# Editing a minibinder against a Phaeodactylibacter G8 domain protein

The target was a G8 domain-containing protein from Phaeodactylibacter sp.

Target sequence: MKNAILFSFFALFSCTTFAQNTWNGGTPGHEADWMEARNWSQQRVPGWNDNVVIPHLWHNNYPEIRTAVPAIAHLEVEGGARLAIKADGYLPINGSSTFNSGILLTGKIHNEGVLAITHTAQSAVDGNLANLAMQNNGRFTSDDQQSAYAYNGRR

Starting binder: DAAKLSLIKRYGRSLATVVVENKDEPNIEELVKSAAKTFAKKMGGKDEEKVDKAVEEVVKRAKKKDLSEDEQKKLYEEHGDAYVKAVQ

A model of the two together, with the target as the first chain:
């Protein structure tokens, strides 16, 4: 929240509708850059009110997170898709009861940095197959009772 | 509600993609059926047999031959639609 105009706009926008922001990738010179606005369907870097979708891509690069990025509401990683969080990367996810989780994870996350879910309605991660979901060499945290078991493959 | 149905369809397409990309995994059918039924239950679905049959069809088609990109796209769309019907 930046100023009074943003609060007014935010109040009007707070009707519980989240924007869907889909990763397209492929911007020349920035093909996998999460922070490149042109890589996103909404033509902006995902923010606090976004449901982020990383779809199965046939011809483009998947996103890489190499810095701290703005917090998002929810993340979907489709089957066949992936997300890389590099050592200096940090992805905060607020979670939402609208989506039943912080992450709907059918694809893969390769985490070498920080993946943090600060609020969930039912579970931090949903939809995942037991042995295919996350390769985690960094920090994965949530605000539930299981945060002390980061990287435990919680279900 | 159109947003919920869209989510269910996207998840169904995702499951089909996982089957095709992991067709040689010896227990892929069991893994995908389990995930599909768990998600369907959260979405209010009650027909586990219909979910199982939809997954069985994807596995059968994925194992029968190597699919072209166009055949994969068609399969994913068809399974997305079948999964929505199974969850409703």
């Amino acid at each position: 929240m930046k100023n009074a105009i943003l609060f007014s706009f935010f109040a009007l926008f707070s009707c519980t509708t989240f924007a869907q922001n889909t990763w397209n990738g492929g911007t020349p010179g920035h093909e996998a850059d999460w922070m490149e606005a042109r890589n996103w369907s909404q033509q902006r870097v995902p923010g606090w009110n976004d449901n982020v979708v990383i779809p199965h891509l046939w011809h483009n690069n998947y996103p890489e997170i190499r810095t701290a990025v703005p917090a998002i509401a929810h993340l979907e990683v489709e089957g066949g898709a992936r997300l890389a969080i590099k050592a200096d990367g940090y992805l905060p996810i607020n979670g939402s009861s609208t989506f039943n989780s912080g992450i709907l994870l059918t694809g893969k996350i390769h985490n070498e940095g920080v993946l943090a879910i600060t609020h969930t309605a039912q579970s931090a991660v949903d939809g995942n197959l037991a042995n295919l979901a996350m390769q985690n060499n960094g920090r994965f945290t949530s605000d539930d009772q299981q945060s002390a078991y980061a990287y435990n493959g919680r279900r | 509600d159109a947003a919920k149905l869209s989510l269910i369809k996207r998840y169904g397409r995702s499951l089909a993609t996982v089957v095709v990309e992991n067709k040689d995994e010896p227990n892929i059918e069991e893994l995908v059926k389990s995930a599909a039924k768990t998600f369907a239950k959260k979405m209010g679905g009650k027909d586990e047999e219909k979910v199982d049959k939809a997954v069985e069809e994807v596995v059968k088609r994925a194992k029968k031959k190597d699919l072209s990109e166009d055949e994969q796209k068609k399969l994913y769309e068809e399974h997305g639609d079948a999964y929505v019907k199974a969850v409703q």

All structures and binding outcomes here were predicted by computer, and none was measured in the lab.

## Step 1: R10E + V18R + Y76W

The modeled complex suggested that R10E + V18R + Y76W greatly loosened binding relative to the parent, here the starting design. The variant could not be placed reliably on the target. In the parent, Arg10 on helix 1 formed a salt bridge with target Glu76, Val18 lay against target Gly79, and Tyr76 on helix 4 rested on target Trp58. Charge repulsion at position 10 or extra bulk at the other two could have been responsible, but the effects could not be separated.

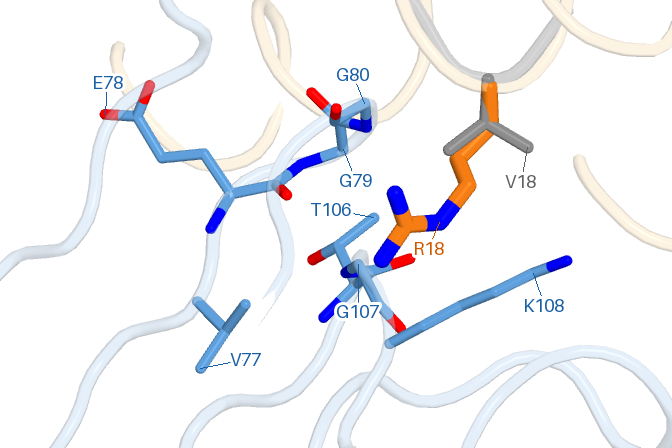
V18R laid onto the parent's pose near target Glu78, Gly79 and Thr106, with the old side chain gray, the new one orange and the target's residues blue. The close-ups each come from a single predicted structure, whose polar contacts are dashed; some don't hold up in repeat predictions, and the text doesn't count them.

## Step 2: S14N

The S14N mutant looked like a long step backward in predicted binding. The parent's Ser14, on helix 1, nestled against target Glu78 and Thr106 and hydrogen-bonded to the backbone of Gly79. With asparagine, no dependable binding arrangement emerged. Both side chains can form hydrogen bonds, so the likelier problem was fitting a larger one so close to the target's backbone.

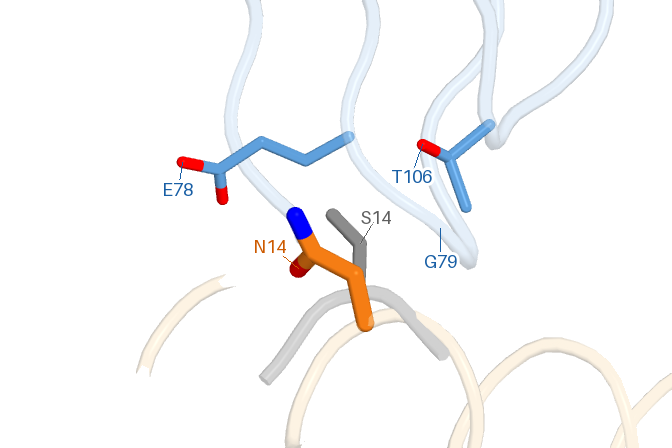
S14N with target Glu78, Gly79 and Thr106.

## Step 3: E69G

For E69G, the predicted verdict was a loss. Binder Glu69, on helix 4, had leaned on target Trp58 and made a hydrogen bond to His59. Glycine gave up that bond and only grazed the tryptophan. Those losses probably explained the result, though glycine's flexibility may also have weakened the helix.

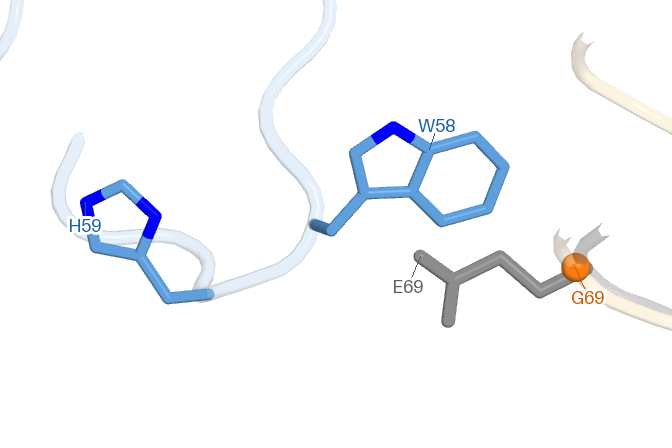
E69G with target Trp58 and His59.

## Step 4: Y11W + L15R + A35V

When introduced into the binder, Y11W + L15R + A35V severely impaired predicted binding and left the position of the binder uncertain. The parent's Tyr11 had contacted target Leu104 and Gly127, hydrogen-bonding to the latter's backbone. Leu15 had brushed target Thr106 and Leu129, and Ala35 on helix 2 had sat against Leu129. All three replacements were larger, and one brought charge to a partly hydrophobic patch. Crowding was plausible, but no single edit could be blamed.

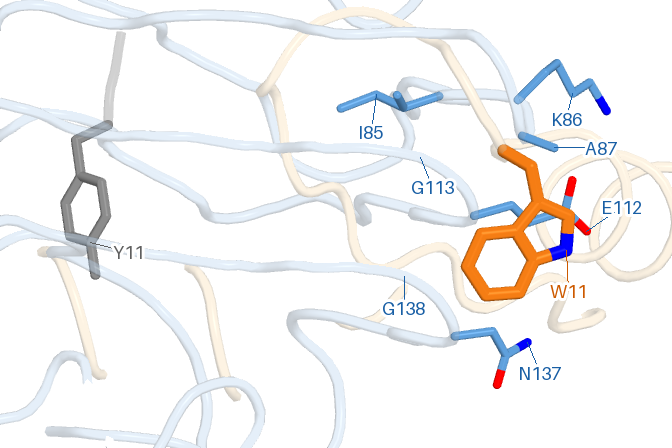
Y11W laid onto the parent's pose, with target residues including Ile85, Lys86, Glu112 and Asn137.

## Step 5: R10S

Modeling suggested that R10S loosened binding. The binder's salt bridge to target Glu76 became a hydrogen bond from serine. Nearby, binder Ser6 gained a hydrogen bond to target Gln20, and binder Leu7 settled against target Glu76 and Leu104. The new contacts did not compensate, which suggested that arginine's positive charge and reach mattered beside this acidic strand residue.

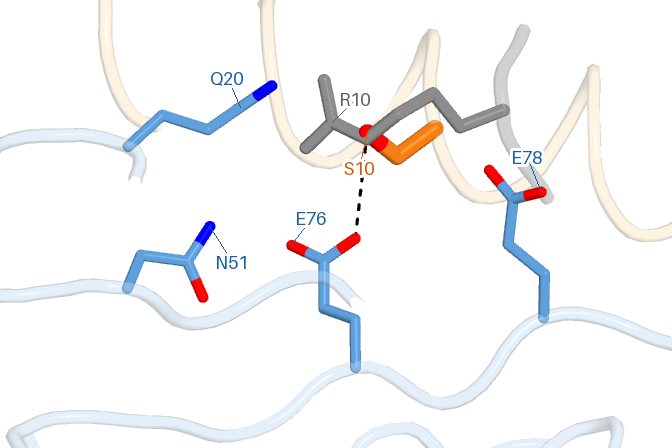
R10S with target Gln20, Asn51, Glu76 and Glu78.

## Step 6: Y11E

Y11E looked like a setback for modeled binding. Glutamate lost the binder tyrosine's contacts with target Leu104 and Gly127, and made only a glancing approach to Thr106. The damage spread: binder Ser14 no longer fitted against target Glu78 and Thr106, and binder Phe39 came off Leu104. The aromatic ring apparently both covered a hydrophobic spot and helped seat its neighbors, jobs for which a carboxylate is poorly suited.

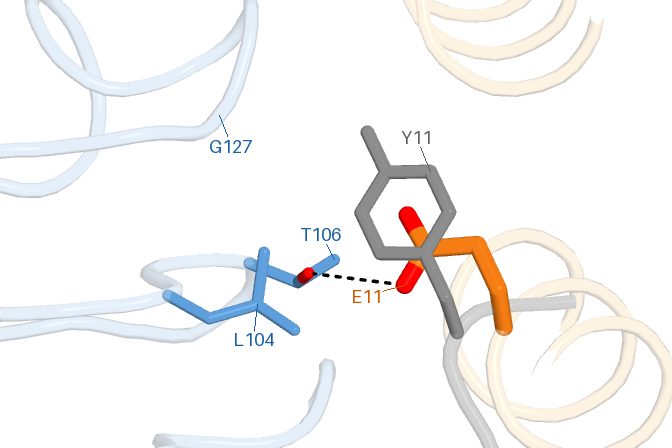
Y11E with target Leu104, Thr106 and Gly127.

## Step 7: T17V

The computed verdict on T17V was a gain, and this variant became the parent. Binder Val17, on helix 1, lay against target His56 and Gly79 just as threonine had, so the contacts alone did not explain the improvement. Valine has nearly the same shape, with a methyl in place of the hydroxyl. It may have helped by removing a polar group that had no hydrogen-bonding partner on the target.

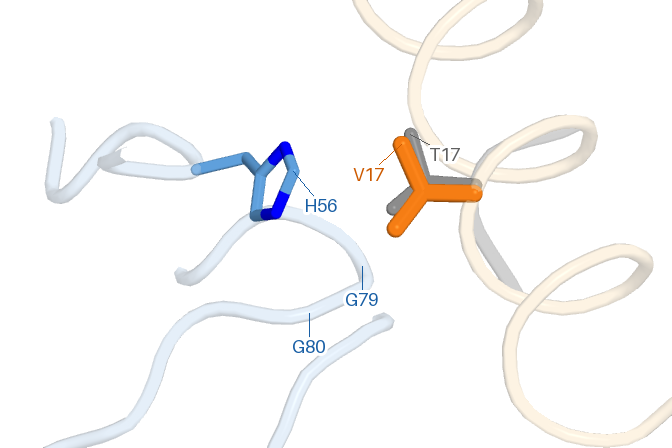
T17V with target His56, Gly79 and Gly80.

## Step 8: R13I + Q72D + Y76A

Introducing R13I + Q72D + Y76A sharply impaired predicted binding. Binder position 13 had no lasting contact with the target before or after. On helix 4, Asp72 still met target Trp58, as glutamine had, but Ala76 lost the tyrosine's contact with that ring. Binder Glu69 moved closer against target His59 without rescuing the design. Uncovering part of Trp58 was the most visible cost, although the other two edits could have contributed.

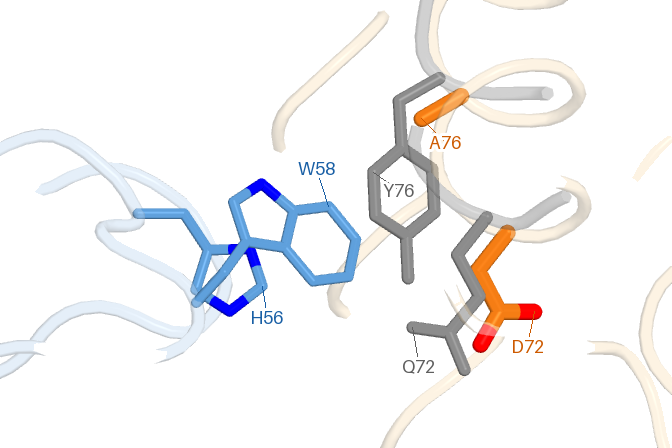
Q72D and Y76A with target His56 and Trp58.

## Step 9: E21Q

The modeled complex suggested that E21Q left binding about the same, and the edit was not kept. Binder Glu21, on helix 1, had hydrogen-bonded to target His56 in the starting design, but in this parent it only skimmed His56 and Gly80. Glutamine did likewise. With such a marginal contact, removing the charge seemed to matter little in this background.

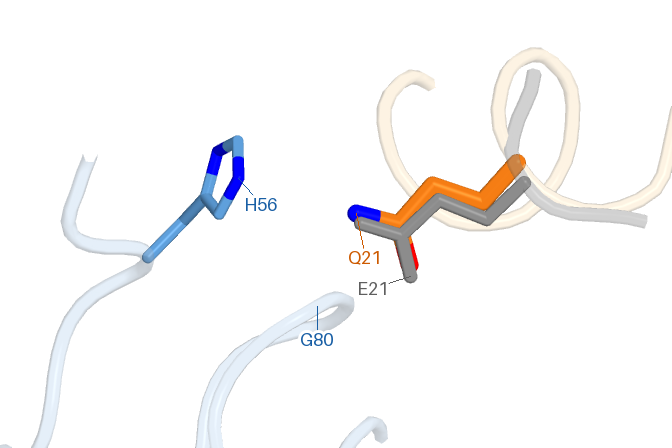
E21Q with target His56 and Gly80.

## Step 10: K42R

K42R looked like an improvement in predicted binding, and it joined T17V in the parent. Binder Lys42, on helix 2, had lain along target Asp126 and formed a salt bridge with it. Arginine kept the bridge but rested against target Asn100 instead. Elsewhere, binder Arg10 gained a salt bridge with target Glu78. Arginine's broad, flat charged group may have spanned Asn100 and Asp126 better than lysine's small amine, and the gain at Arg10 may also have helped.

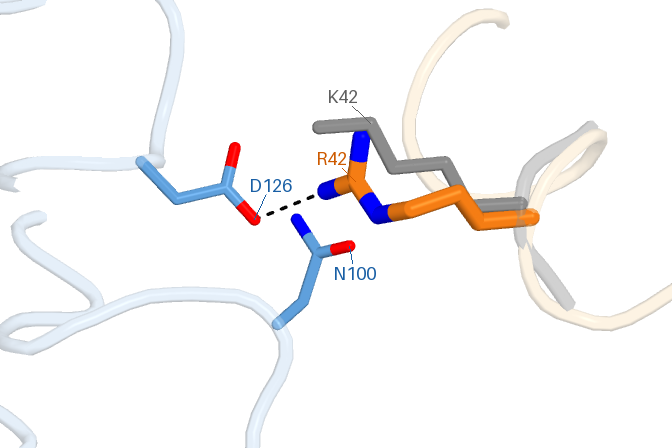
K42R with target Asn100 and Asp126.

## Step 11: E21Q

For E21Q, now made on the parent carrying Arg42, the predicted verdict was a loss. Binder position 21 again had only faint contact with target His56 and Gly80, whichever residue it held. The differences lay farther away: binder Tyr11 picked up contact with target Gly127, while Arg10 lost its bridge to target Glu78 and Arg42 left target Asn100. Nothing local explained this, but an edit that had been neutral in one background was unfavorable in another.

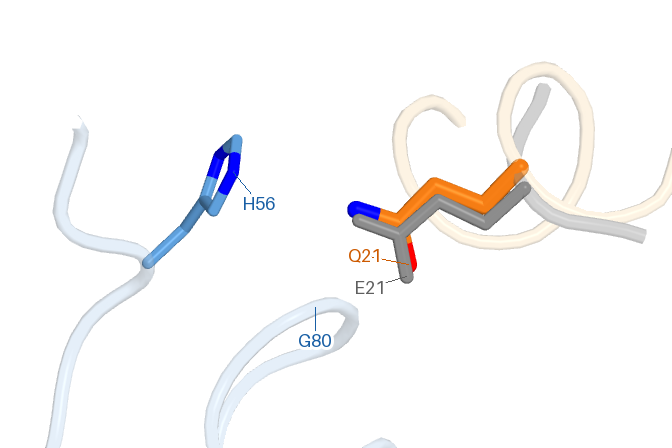
E21Q with target His56 and Gly80.

## Step 12: S6D + S14G + G80A

Together, S6D + S14G + G80A improved predicted binding, and all three were carried into the parent. Binder positions 6 and 80 made no consistent target contact in either form. Gly14 gave up serine's hydrogen bond and close contacts, only brushing target Gly79 and Thr106, while binder Val18 regained its contact with Gly79. Removing the side chain may have let helix 1 sit more comfortably. Alanine may also have steadied helix 4, and no edit was tested alone to settle the credit.

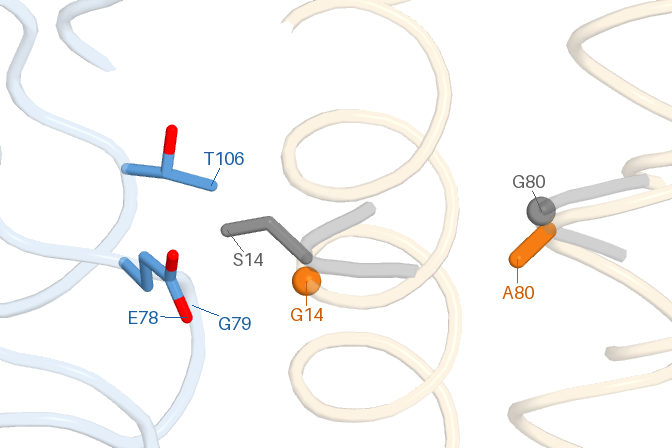
The binder edits S14G and G80A with target Glu78, Gly79 and Thr106.

## Step 13: L7F + I28K + E69Y

The model suggested that L7F + I28K + E69Y loosened binding greatly. Binder Phe7 pressed against target Glu76 and Leu104, which leucine had scarcely reached, and binder Arg13 gained a hydrogen bond to target His56. Position 28, on helix 2, stayed clear of the target. Binder Tyr69 still met target Trp58 but lost the hydrogen bond to His59, and binder Gln72 came off Trp58. The disturbance around that tryptophan echoed step 3, though lysine replacing a hydrophobic residue might also have unsettled the binder's fold.

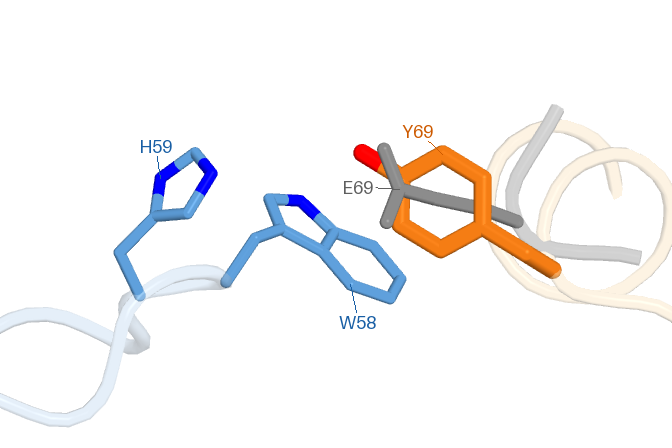
E69Y with target Trp58 and His59.

## Step 14: R10L + E21Y + F39V

R10L + E21Y + F39V looked like a major step backward in modeled binding, and no trustworthy complex was obtained. The parent's Arg10 had bridged target Glu76 and Glu78, which leucine could not do. Binder Phe39, on helix 2, had covered target Leu104, and valine offered less reach. Tyr21 added bulk where glutamate had lightly met target His56 and Gly80. Losing the positive charge fitted step 5, but its share of this larger loss was unknown.

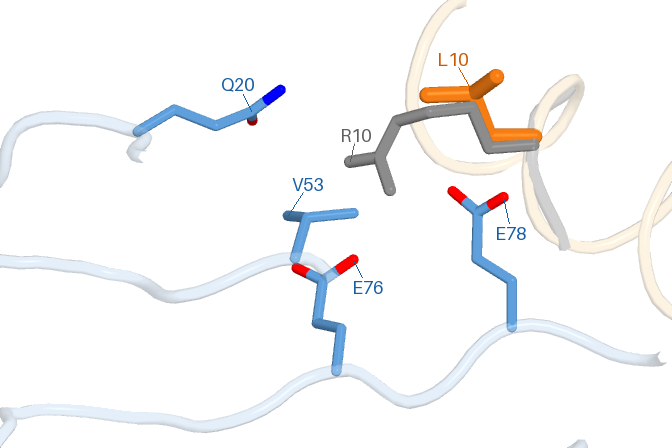
R10L laid onto the parent's pose, with target Gln20, Val53, Glu76 and Glu78.

## Step 15: G14Q

The computed verdict on G14Q was a large loss. Unlike glycine, binder Gln14 lay firmly against target Glu78 and Gly79 and hydrogen-bonded to the Gly79 backbone. Binder Thr38 also reached target Asn128, but Arg10 lost its salt bridge with Glu78. Taken with S14N, this suggested that position 14 had little room, and that a longer side chain made its contacts at the expense of the surrounding fit.

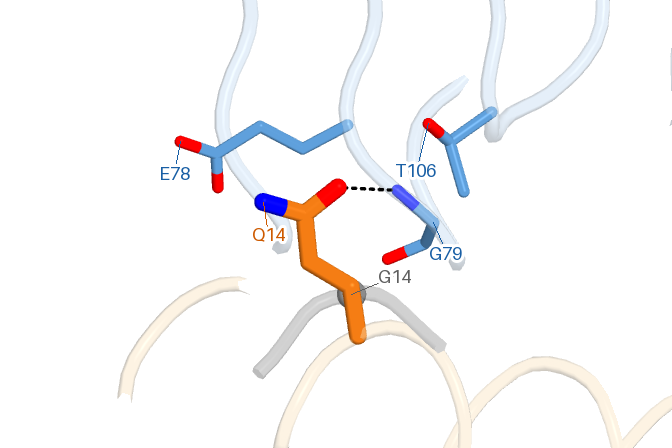
G14Q with target Glu78, Gly79 and Thr106.

## The resulting design

The best design came from step 12 and carried S6D + S14G + T17V + K42R + G80A. Its predicted binding was far better than that of the starting design, and its interface was modeled with confidence.

Final binder: DAAKLDLIKRYGRGLAVVVVENKDEPNIEELVKSAAKTFAKRMGGKDEEKVDKAVEEVVKRAKKKDLSEDEQKKLYEEHADAYVKAVQ

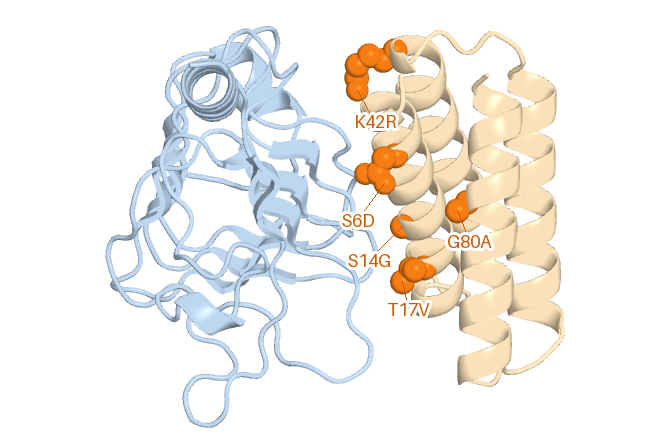
The whole final complex, with the target pale blue, the binder pale orange and the side chains that differ from the start as orange spheres.

## What the target wanted from a binder

The predictions favored long, positively charged side chains opposite the target's acidic residues. Binder Arg10 paired with target Glu76 and Glu78, and binder Arg42 paired with Asp126 while resting on Asn100.

They also favored nonpolar cover elsewhere on helices 1 and 2. Binder Tyr11 and Phe39 covered target Leu104, Val18 and Ala35 met Leu129, and the two valines at 17 and 18 lay along Gly79, with Val17 also meeting His56. Of these positions, only 11 and 17 were tested alone. Binder position 14 did best when very small, as serine or, in the final combination, glycine.

On helix 4, binder Glu69, Gln72, Lys73 and Tyr76 surrounded target Trp58, and the predictions favored keeping that group, including the hydrogen bond from Glu69 to His59.

The modeled results argued against asparagine or glutamine at binder position 14, an acid at 11, removing the positive charge at 10, and stripping side chains from around target Trp58. Glu21 was best left alone once Arg42 was present. New contacts were no guarantee of better predicted binding, especially when they came at the cost of an existing salt bridge or hydrogen bond.